Researcher: A methionine at the very start of the target chain lies within the site this antibody Fv covers. The target is an HTH gntR-type domain-containing protein from Bacilli.

Target: MILEIDTLSVTPIYQQLRDQVILGIAKKELLPGESLPTVRQLADELGVNTMTISKAYNLLKDEGYLITDRRKGSLVRLPEPFQAQEAQASRQALALLLAEIKLHGTSKETLLANIHDIWQDFEGGTNNDEN

Starting design: VH: QITLKESGPTLVKPTQTLTLTCTFSGFPIGKSLAKYSWIRQPPGKALEWLASINLADNTRNNPSLKSRLTVTKDTSKNQVVLTMTNMDPVDTATYYCARARATIQGYSIFDIWGQGTLVTVSS VL: DIQMTQSPSSLSTSVGDRVTITCRASQDISNGLAWYQQKPGKAPKLLIYAINSLYSGVASRFSGSGSGTDFTFTISSLQPEDVATYFCQQYFSEPKTFGQGTKLEIK

Modeller: All structures and outcomes here are computed predictions, with no measured affinities behind them. Antibody residues carry H: or L: for heavy or light chain, numbered sequentially along each; target residues have no prefix. The parent sequence is the best design so far.

Researcher: Does H:Lys31→Val + H:Ser32→Asp + H:Arg60→Lys favour or disfavour binding?

Modeller: Neither, by prediction, so the parent stays. In CDR-H1, valine keeps lysine's contact with Leu8 and adds a backbone hydrogen bond to Thr7, while H:32 remains peripheral. In CDR-H2, H:Lys60 preserves the positive charge and the salt bridge to Asp44.

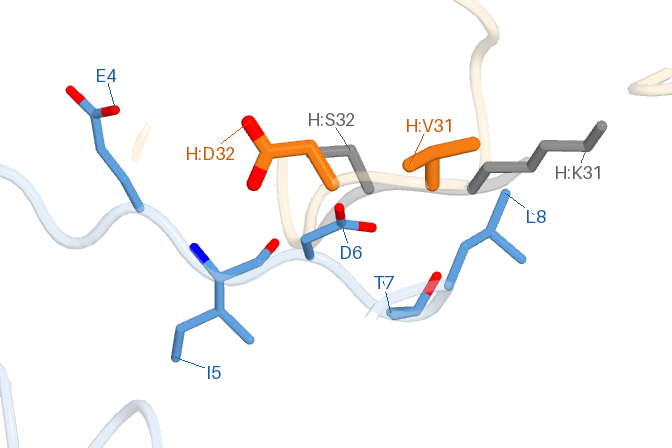
H:Lys31→Val + H:Ser32→Asp beside Ile5, Thr7 and Leu8, with old side chains gray, new ones orange and target residues blue. Throughout, dashed lines are the polar contacts of just the one model drawn; the description keeps to bonds found in a majority of the models.

Researcher: Does H:Lys31→Val + H:Gln105→Leu give the target a stronger partner than the parent sequence?

Modeller: No, an equivalent one is predicted, and the parent stands. Valine keeps a backbone bond to Thr7 but loses Leu8. In CDR-H3, leucine gives up glutamine's hydrogen bond to the Glu29 backbone. New contact between H:Ala102 and Leu46 may compensate.

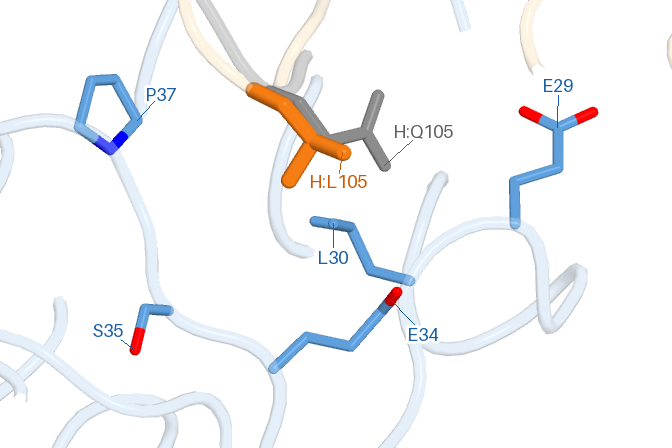
H:Gln105→Leu with Glu29, Leu30 and Pro37.

Researcher: Is the H:Thr103→Leu + H:Ile104→Lys variant a weaker or stronger partner?

Modeller: Far weaker, the predictions suggest, with no reliable placement on the target. In the parent, H:Thr103 only grazes the N-terminus, whereas H:Ile104 nestles among Met1, Leu3, Val21 and Leu30. A charge probably suits that hydrophobic pocket poorly, though neither replacement is isolated.

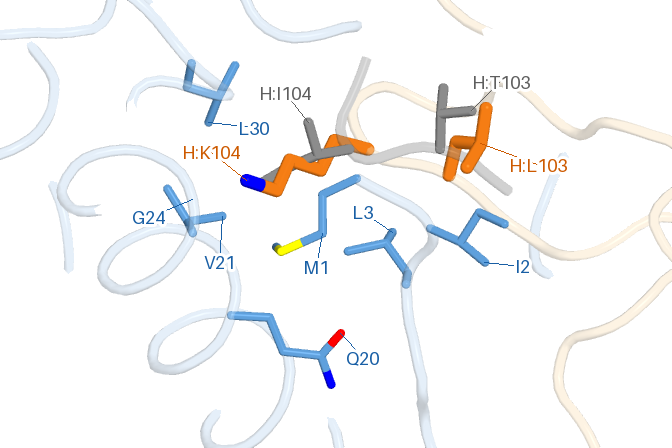
H:Thr103→Leu + H:Ile104→Lys laid onto the parent's pose, with Met1, Leu3, Val21 and Leu30.

Researcher: How does H:Arg101→Lys + H:Ile104→Glu affect binding?

Modeller: It disfavours predicted binding, and the pose changes. H:101 loses its Ile2 contact and Glu4 salt bridge. H:Glu104 sits outside the pocket, pairing with Lys28 near the like-charged Glu123. Again, the pocket seems to reject charge.

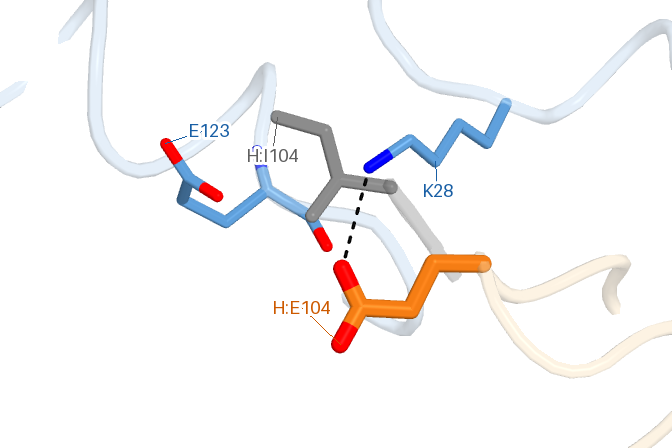
H:Ile104→Glu with Lys28 and Glu123, the old binder laid onto the new pose.

Researcher: Would H:Ala102→Trp + H:Tyr107→Ser + H:Ile109→Trp make a stronger partner?

Modeller: No, a much weaker one is expected, and no dependable pose emerges. In the parent, H:Ala102 pairs backbones with Leu3, H:Ile109 rests against Ile2, and H:Tyr107 brushes Gln41 and Glu45. Two bulky tryptophans may crowd the target's N-terminal segment.

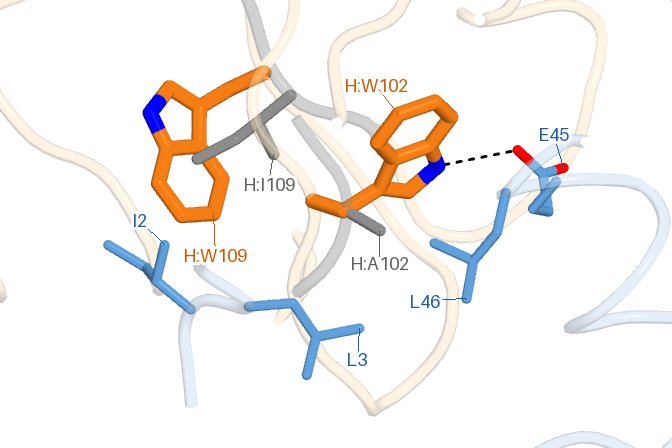
H:Ala102→Trp + H:Ile109→Trp with Ile2, Leu3, Glu45 and Leu46.

Researcher: Is H:Arg101→Tyr + H:Thr103→Ser + H:Ser108→Thr weaker or stronger?

Modeller: Much weaker, as modelled. Tyrosine keeps Ile2 but cannot form the Glu4 salt bridge, H:103 remains marginal, and H:108 loses its backbone hydrogen bond to Glu45 while keeping the side-chain one. Neighbouring residues gain contacts, so the size of the drop is hard to explain.

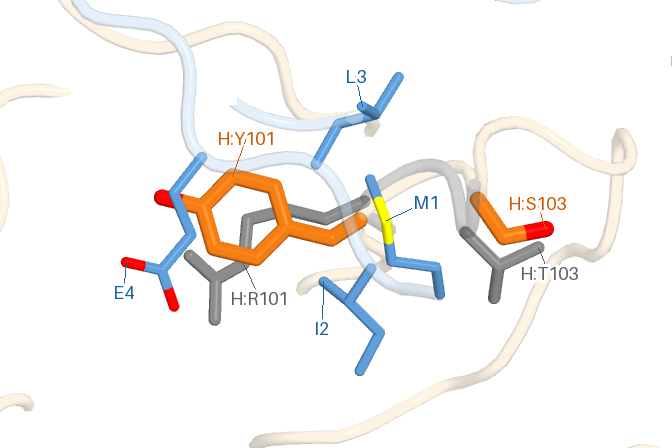
H:Arg101→Tyr + H:Thr103→Ser with Met1, Ile2, Leu3 and Glu4.

Researcher: Does H:Leu33→Val + H:Gly106→Ile + L:Tyr49→Gly favour or disfavour binding?

Modeller: It is predicted to do neither, so the starting design remains the parent. The shorter valine gains a backbone bond to Ile5 but loses Thr7, Ile13 and Val48. Removing the framework tyrosine sacrifices its contacts with Met1 and Ile2. H:Ile106 now lies against Pro37, Gln41, Leu42 and Glu45, perhaps offsetting those losses.

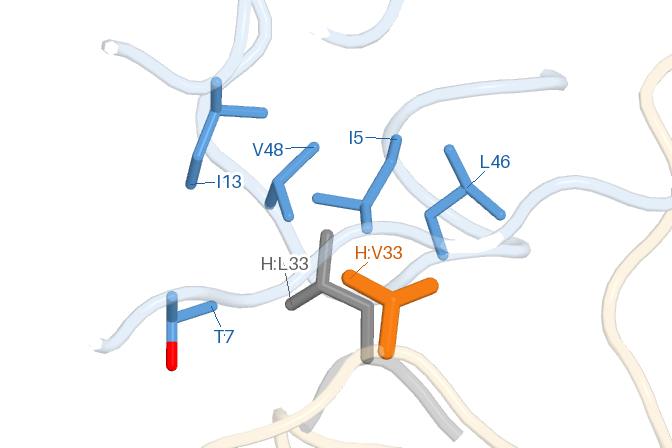
H:Leu33→Val with Ile5, Ile13, Leu46 and Val48.

Researcher: Does H:Lys31→Arg + H:Ser32→Glu + L:Asn31→Lys give the target a stronger partner?

Modeller: Yes, a stronger one by prediction, and it becomes the parent sequence. H:Arg31 keeps Thr7 and Leu8 and adds a salt bridge to Asp6. In CDR-L1, lysine pairs with Glu34, where asparagine has no lasting contact. H:Glu32 only skims Ile5. Matching two acidic residues with positive charges plausibly explains the gain.

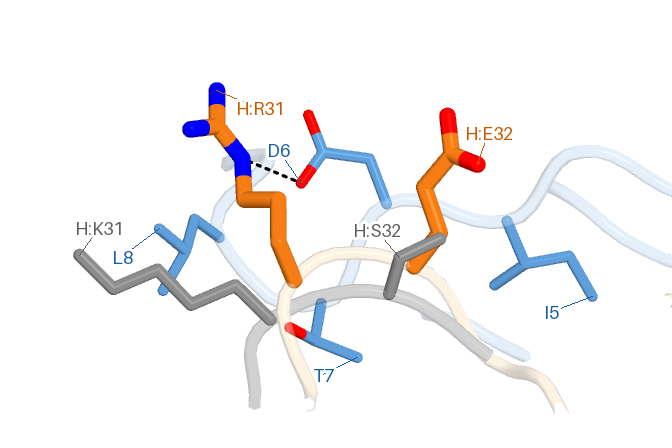
H:Lys31→Arg + H:Ser32→Glu with Ile5, Asp6, Thr7 and Leu8.

Researcher: Is the H:Ile104→Leu + L:Glu94→Tyr variant weaker or stronger?

Modeller: Stronger, the predictions indicate, and both replacements carry forward. Leucine, branching farther from the backbone, trades Val21 for packing against Met1, Leu36 and Pro37. In CDR-L3, a glutamate close to the like-charged Glu45 gives way to a tyrosine that touches and hydrogen-bonds to it. Better fit and less repulsion may both contribute.

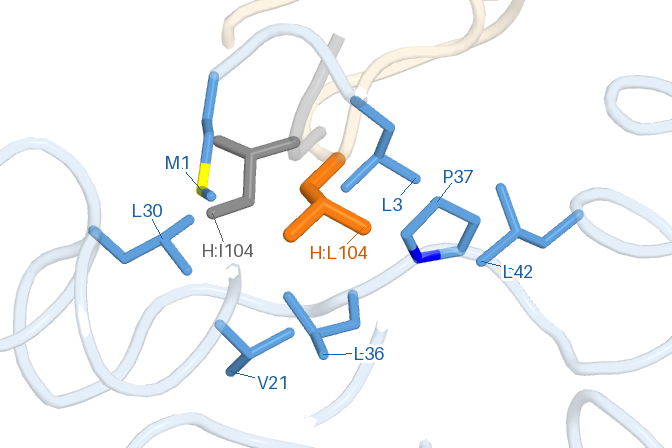
H:Ile104→Leu with Met1, Val21, Leu30, Leu36 and Pro37.

Researcher: What does H:Leu33→His + H:Leu104→Ser do to binding?

Modeller: It disfavours it in the predictions. Histidine gains a hydrogen bond to the Leu46 backbone but loses Ile13 and the backbone pairing with Ile5. Serine adds a bond to the Met1 backbone, yet packs against only Leu30. Polar bonds seem poor compensation for lost hydrophobic contact.

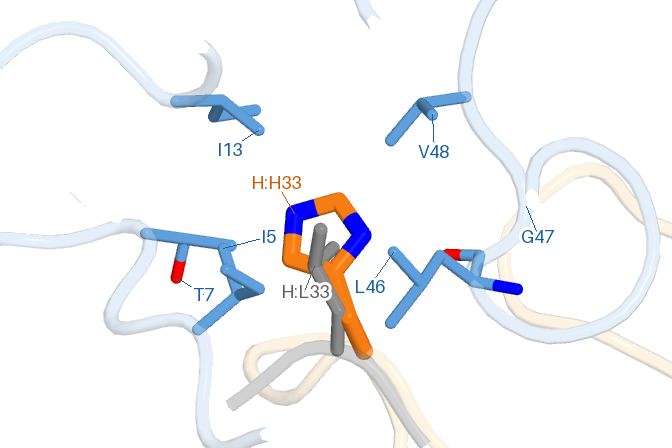
H:Leu33→His with Ile5, Ile13, Leu46 and Val48.

Researcher: Would H:Gly106→Asn + H:Ser108→Met + L:Tyr94→Glu make a stronger partner?

Modeller: No, a far weaker one is predicted. Asparagine and methionine add packing around Glu45, but the H:106 backbone bond to Gln41 and both H:108 hydrogen bonds to Glu45 disappear. L:Glu94 swaps another bond to Glu45 for a like charge. That carboxylate probably needs its polar partners.

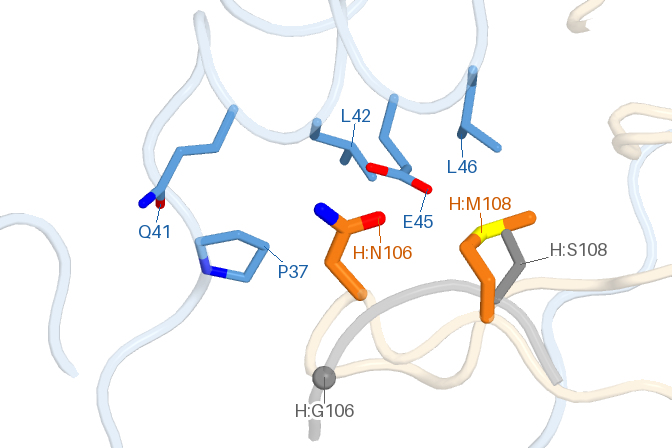
H:Gly106→Asn + H:Ser108→Met with Pro37, Gln41 and Glu45, the old binder laid onto the new pose.

Researcher: Is H:Asn54→Tyr + H:Tyr107→Arg a weaker or stronger partner?

Modeller: Stronger, as computed, making it the new parent sequence. H:Tyr54 retains the bond to the Asp44 backbone and the Gly47 contact, and also reaches Leu46. H:Arg107 still lies against Gln41 and Glu45 but adds salt bridges to Asp44 and Glu45. These gains seem to outweigh losses nearby, including the bridge from H:Lys35 to Asp44.

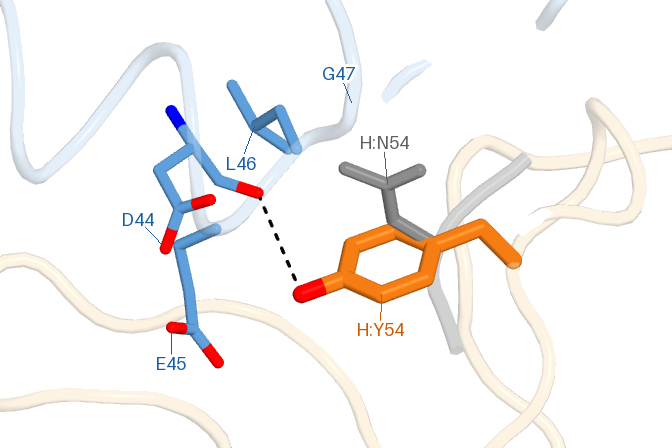
H:Asn54→Tyr with Asp44, Glu45, Leu46 and Gly47.

Researcher: Does H:Arg31→Ser + H:Leu104→Ile favour or disfavour binding?

Modeller: It is expected to disfavour it. Serine holds Thr7 and Leu8 but forfeits the Asp6 salt bridge. Isoleucine regains Val21 at the expense of Leu36, Pro37 and Leu42. Either loss could matter.

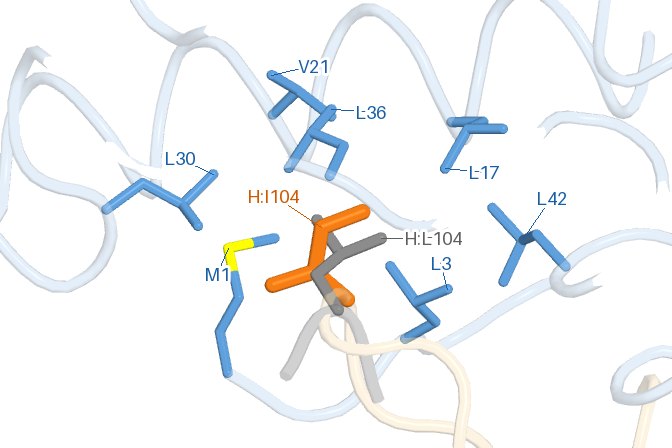
H:Leu104→Ile with Val21, Leu30, Leu36 and Leu42.

Researcher: Does H:Gly106→Asn + L:Tyr94→Trp give the target a stronger partner?

Modeller: No, a much weaker one in the predictions. Neither new residue makes a persistent contact, so tyrosine's hydrogen bond to Glu45 goes, along with glycine's light touch on Pro37 and Gln41. H:Leu104 also loses Leu36, Pro37 and Leu42, suggesting that CDR-H3 seats less well.

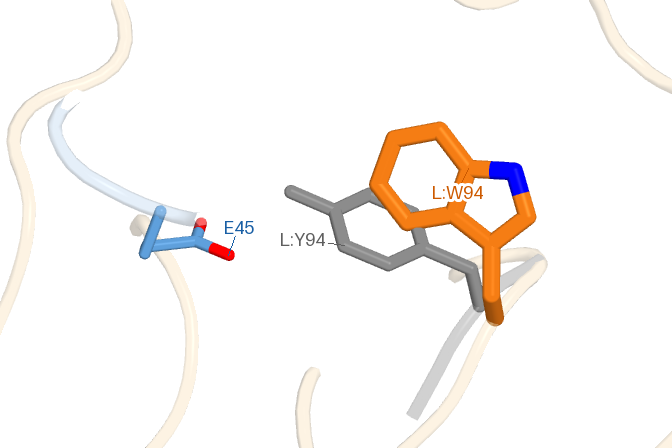
L:Tyr94→Trp with Glu45.

Researcher: Is the H:Arg31→Lys + H:Leu104→Ile variant weaker or stronger?

Modeller: Far weaker, by prediction. Lysine keeps arginine's contacts, including the Asp6 bridge, while isoleucine trades Pro37 and Leu42 for Val21, and H:Gln105 loses its bond to Glu34. That points tentatively to H:104, but the contacts don't explain why the drop is larger than with serine at H:31.

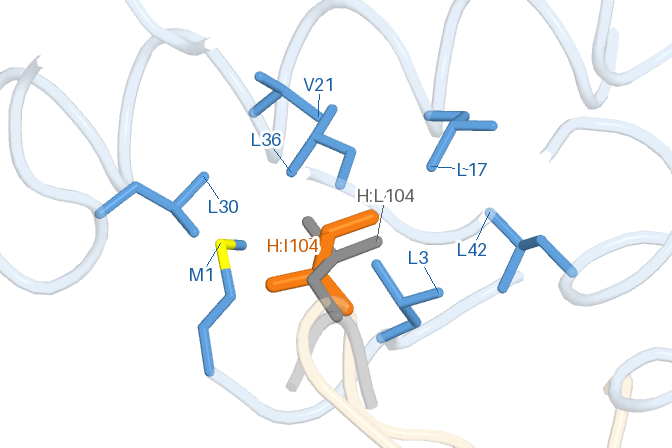
H:Leu104→Ile with Met1, Leu3, Val21 and Leu42.

Researcher: How does H:Tyr54→Leu + H:Arg101→Tyr affect binding?

Modeller: Predicted binding is about level, and the parent is kept. Leucine retains Leu46 but loses Gly47 and the bond to the Asp44 backbone. H:Tyr101 rests against Ile2 and Glu4 without a salt bridge, so that bridge looks dispensable here.

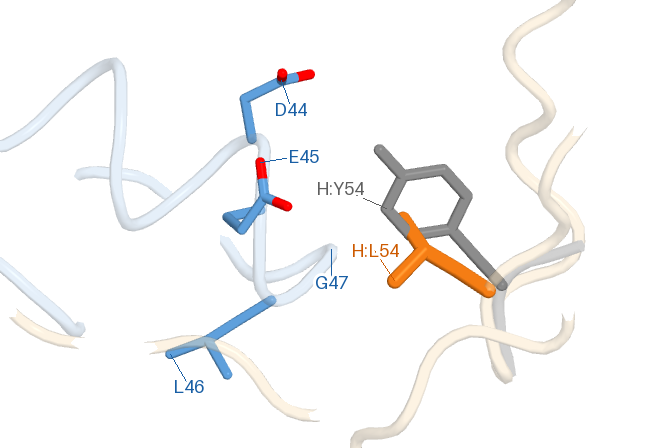
H:Tyr54→Leu with Asp44, Leu46 and Gly47.

Researcher: Would H:Ala102→Phe + H:Arg107→Asn + L:Tyr55→Leu make a stronger partner?

Modeller: No, a far weaker one is expected. Phenylalanine keeps the backbone pairing with Leu3 and adds packing, but neutral asparagine loses the bridges to Asp44 and Glu45, and L:55 in CDR-L2 no longer reaches Ile2. Lost charge pairing is a plausible cause, though the three effects cannot be separated.

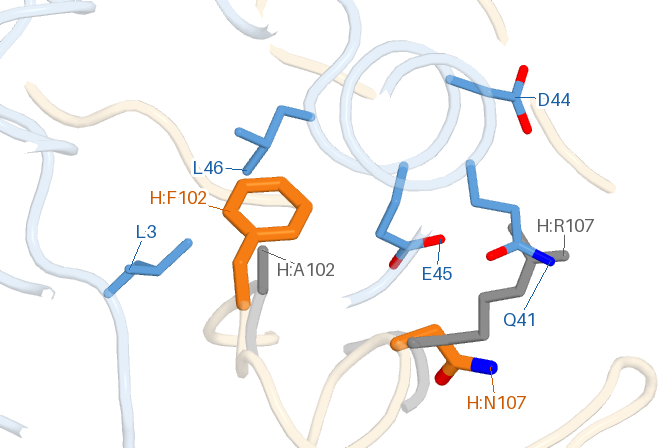
H:Ala102→Phe + H:Arg107→Asn with Leu3, Asp44, Glu45 and Leu46.

Researcher: Which design comes out best overall?

Modeller: The one carrying H:Lys31→Arg + H:Ser32→Glu + H:Asn54→Tyr + H:Ile104→Leu + H:Tyr107→Arg + L:Asn31→Lys + L:Glu94→Tyr. It is predicted to be a far stronger partner than the start, with a confidently modelled interface.

Final design: VH: QITLKESGPTLVKPTQTLTLTCTFSGFPIGRELAKYSWIRQPPGKALEWLASIYLADNTRNNPSLKSRLTVTKDTSKNQVVLTMTNMDPVDTATYYCARARATLQGRSIFDIWGQGTLVTVSS VL: DIQMTQSPSSLSTSVGDRVTITCRASQDISKGLAWYQQKPGKAPKLLIYAINSLYSGVASRFSGSGSGTDFTFTISSLQPEDVATYFCQQYFSYPKTFGQGTKLEIK

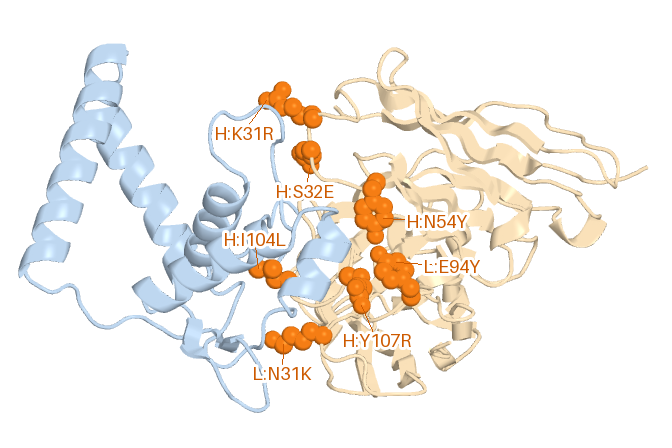
The whole final complex, target pale blue and binder pale orange, with side chains that differ from the start as orange spheres.

Researcher: What does this target want from a binder?

Modeller: The predictions favour hydrophobic anchors surrounded by positive charges and hydrogen-bond donors, although the replacements come in groups and each position's share is inferred. Leucine suits H:104, in the pocket lined by Met1, Leu3, Leu30, Leu36, Pro37 and Leu42. An aliphatic residue suits H:33, against Ile5 and Leu46. The backbones of H:104, H:102 and H:33 pair with Met1, Leu3 and Ile5, while H:Ile109 and L:Tyr55 cover Ile2.

For the acidic surroundings, they favour H:Arg31 at Asp6, L:Lys31 at Glu34 and H:Arg107 at Asp44 and Glu45, with H:Ser108 and L:Tyr94 donating hydrogen bonds to Glu45. They weigh against charged or small polar residues at H:104, or even a return to isoleucine, and against bulky aromatics at H:102, asparagine at H:106 and a negative charge facing Glu45.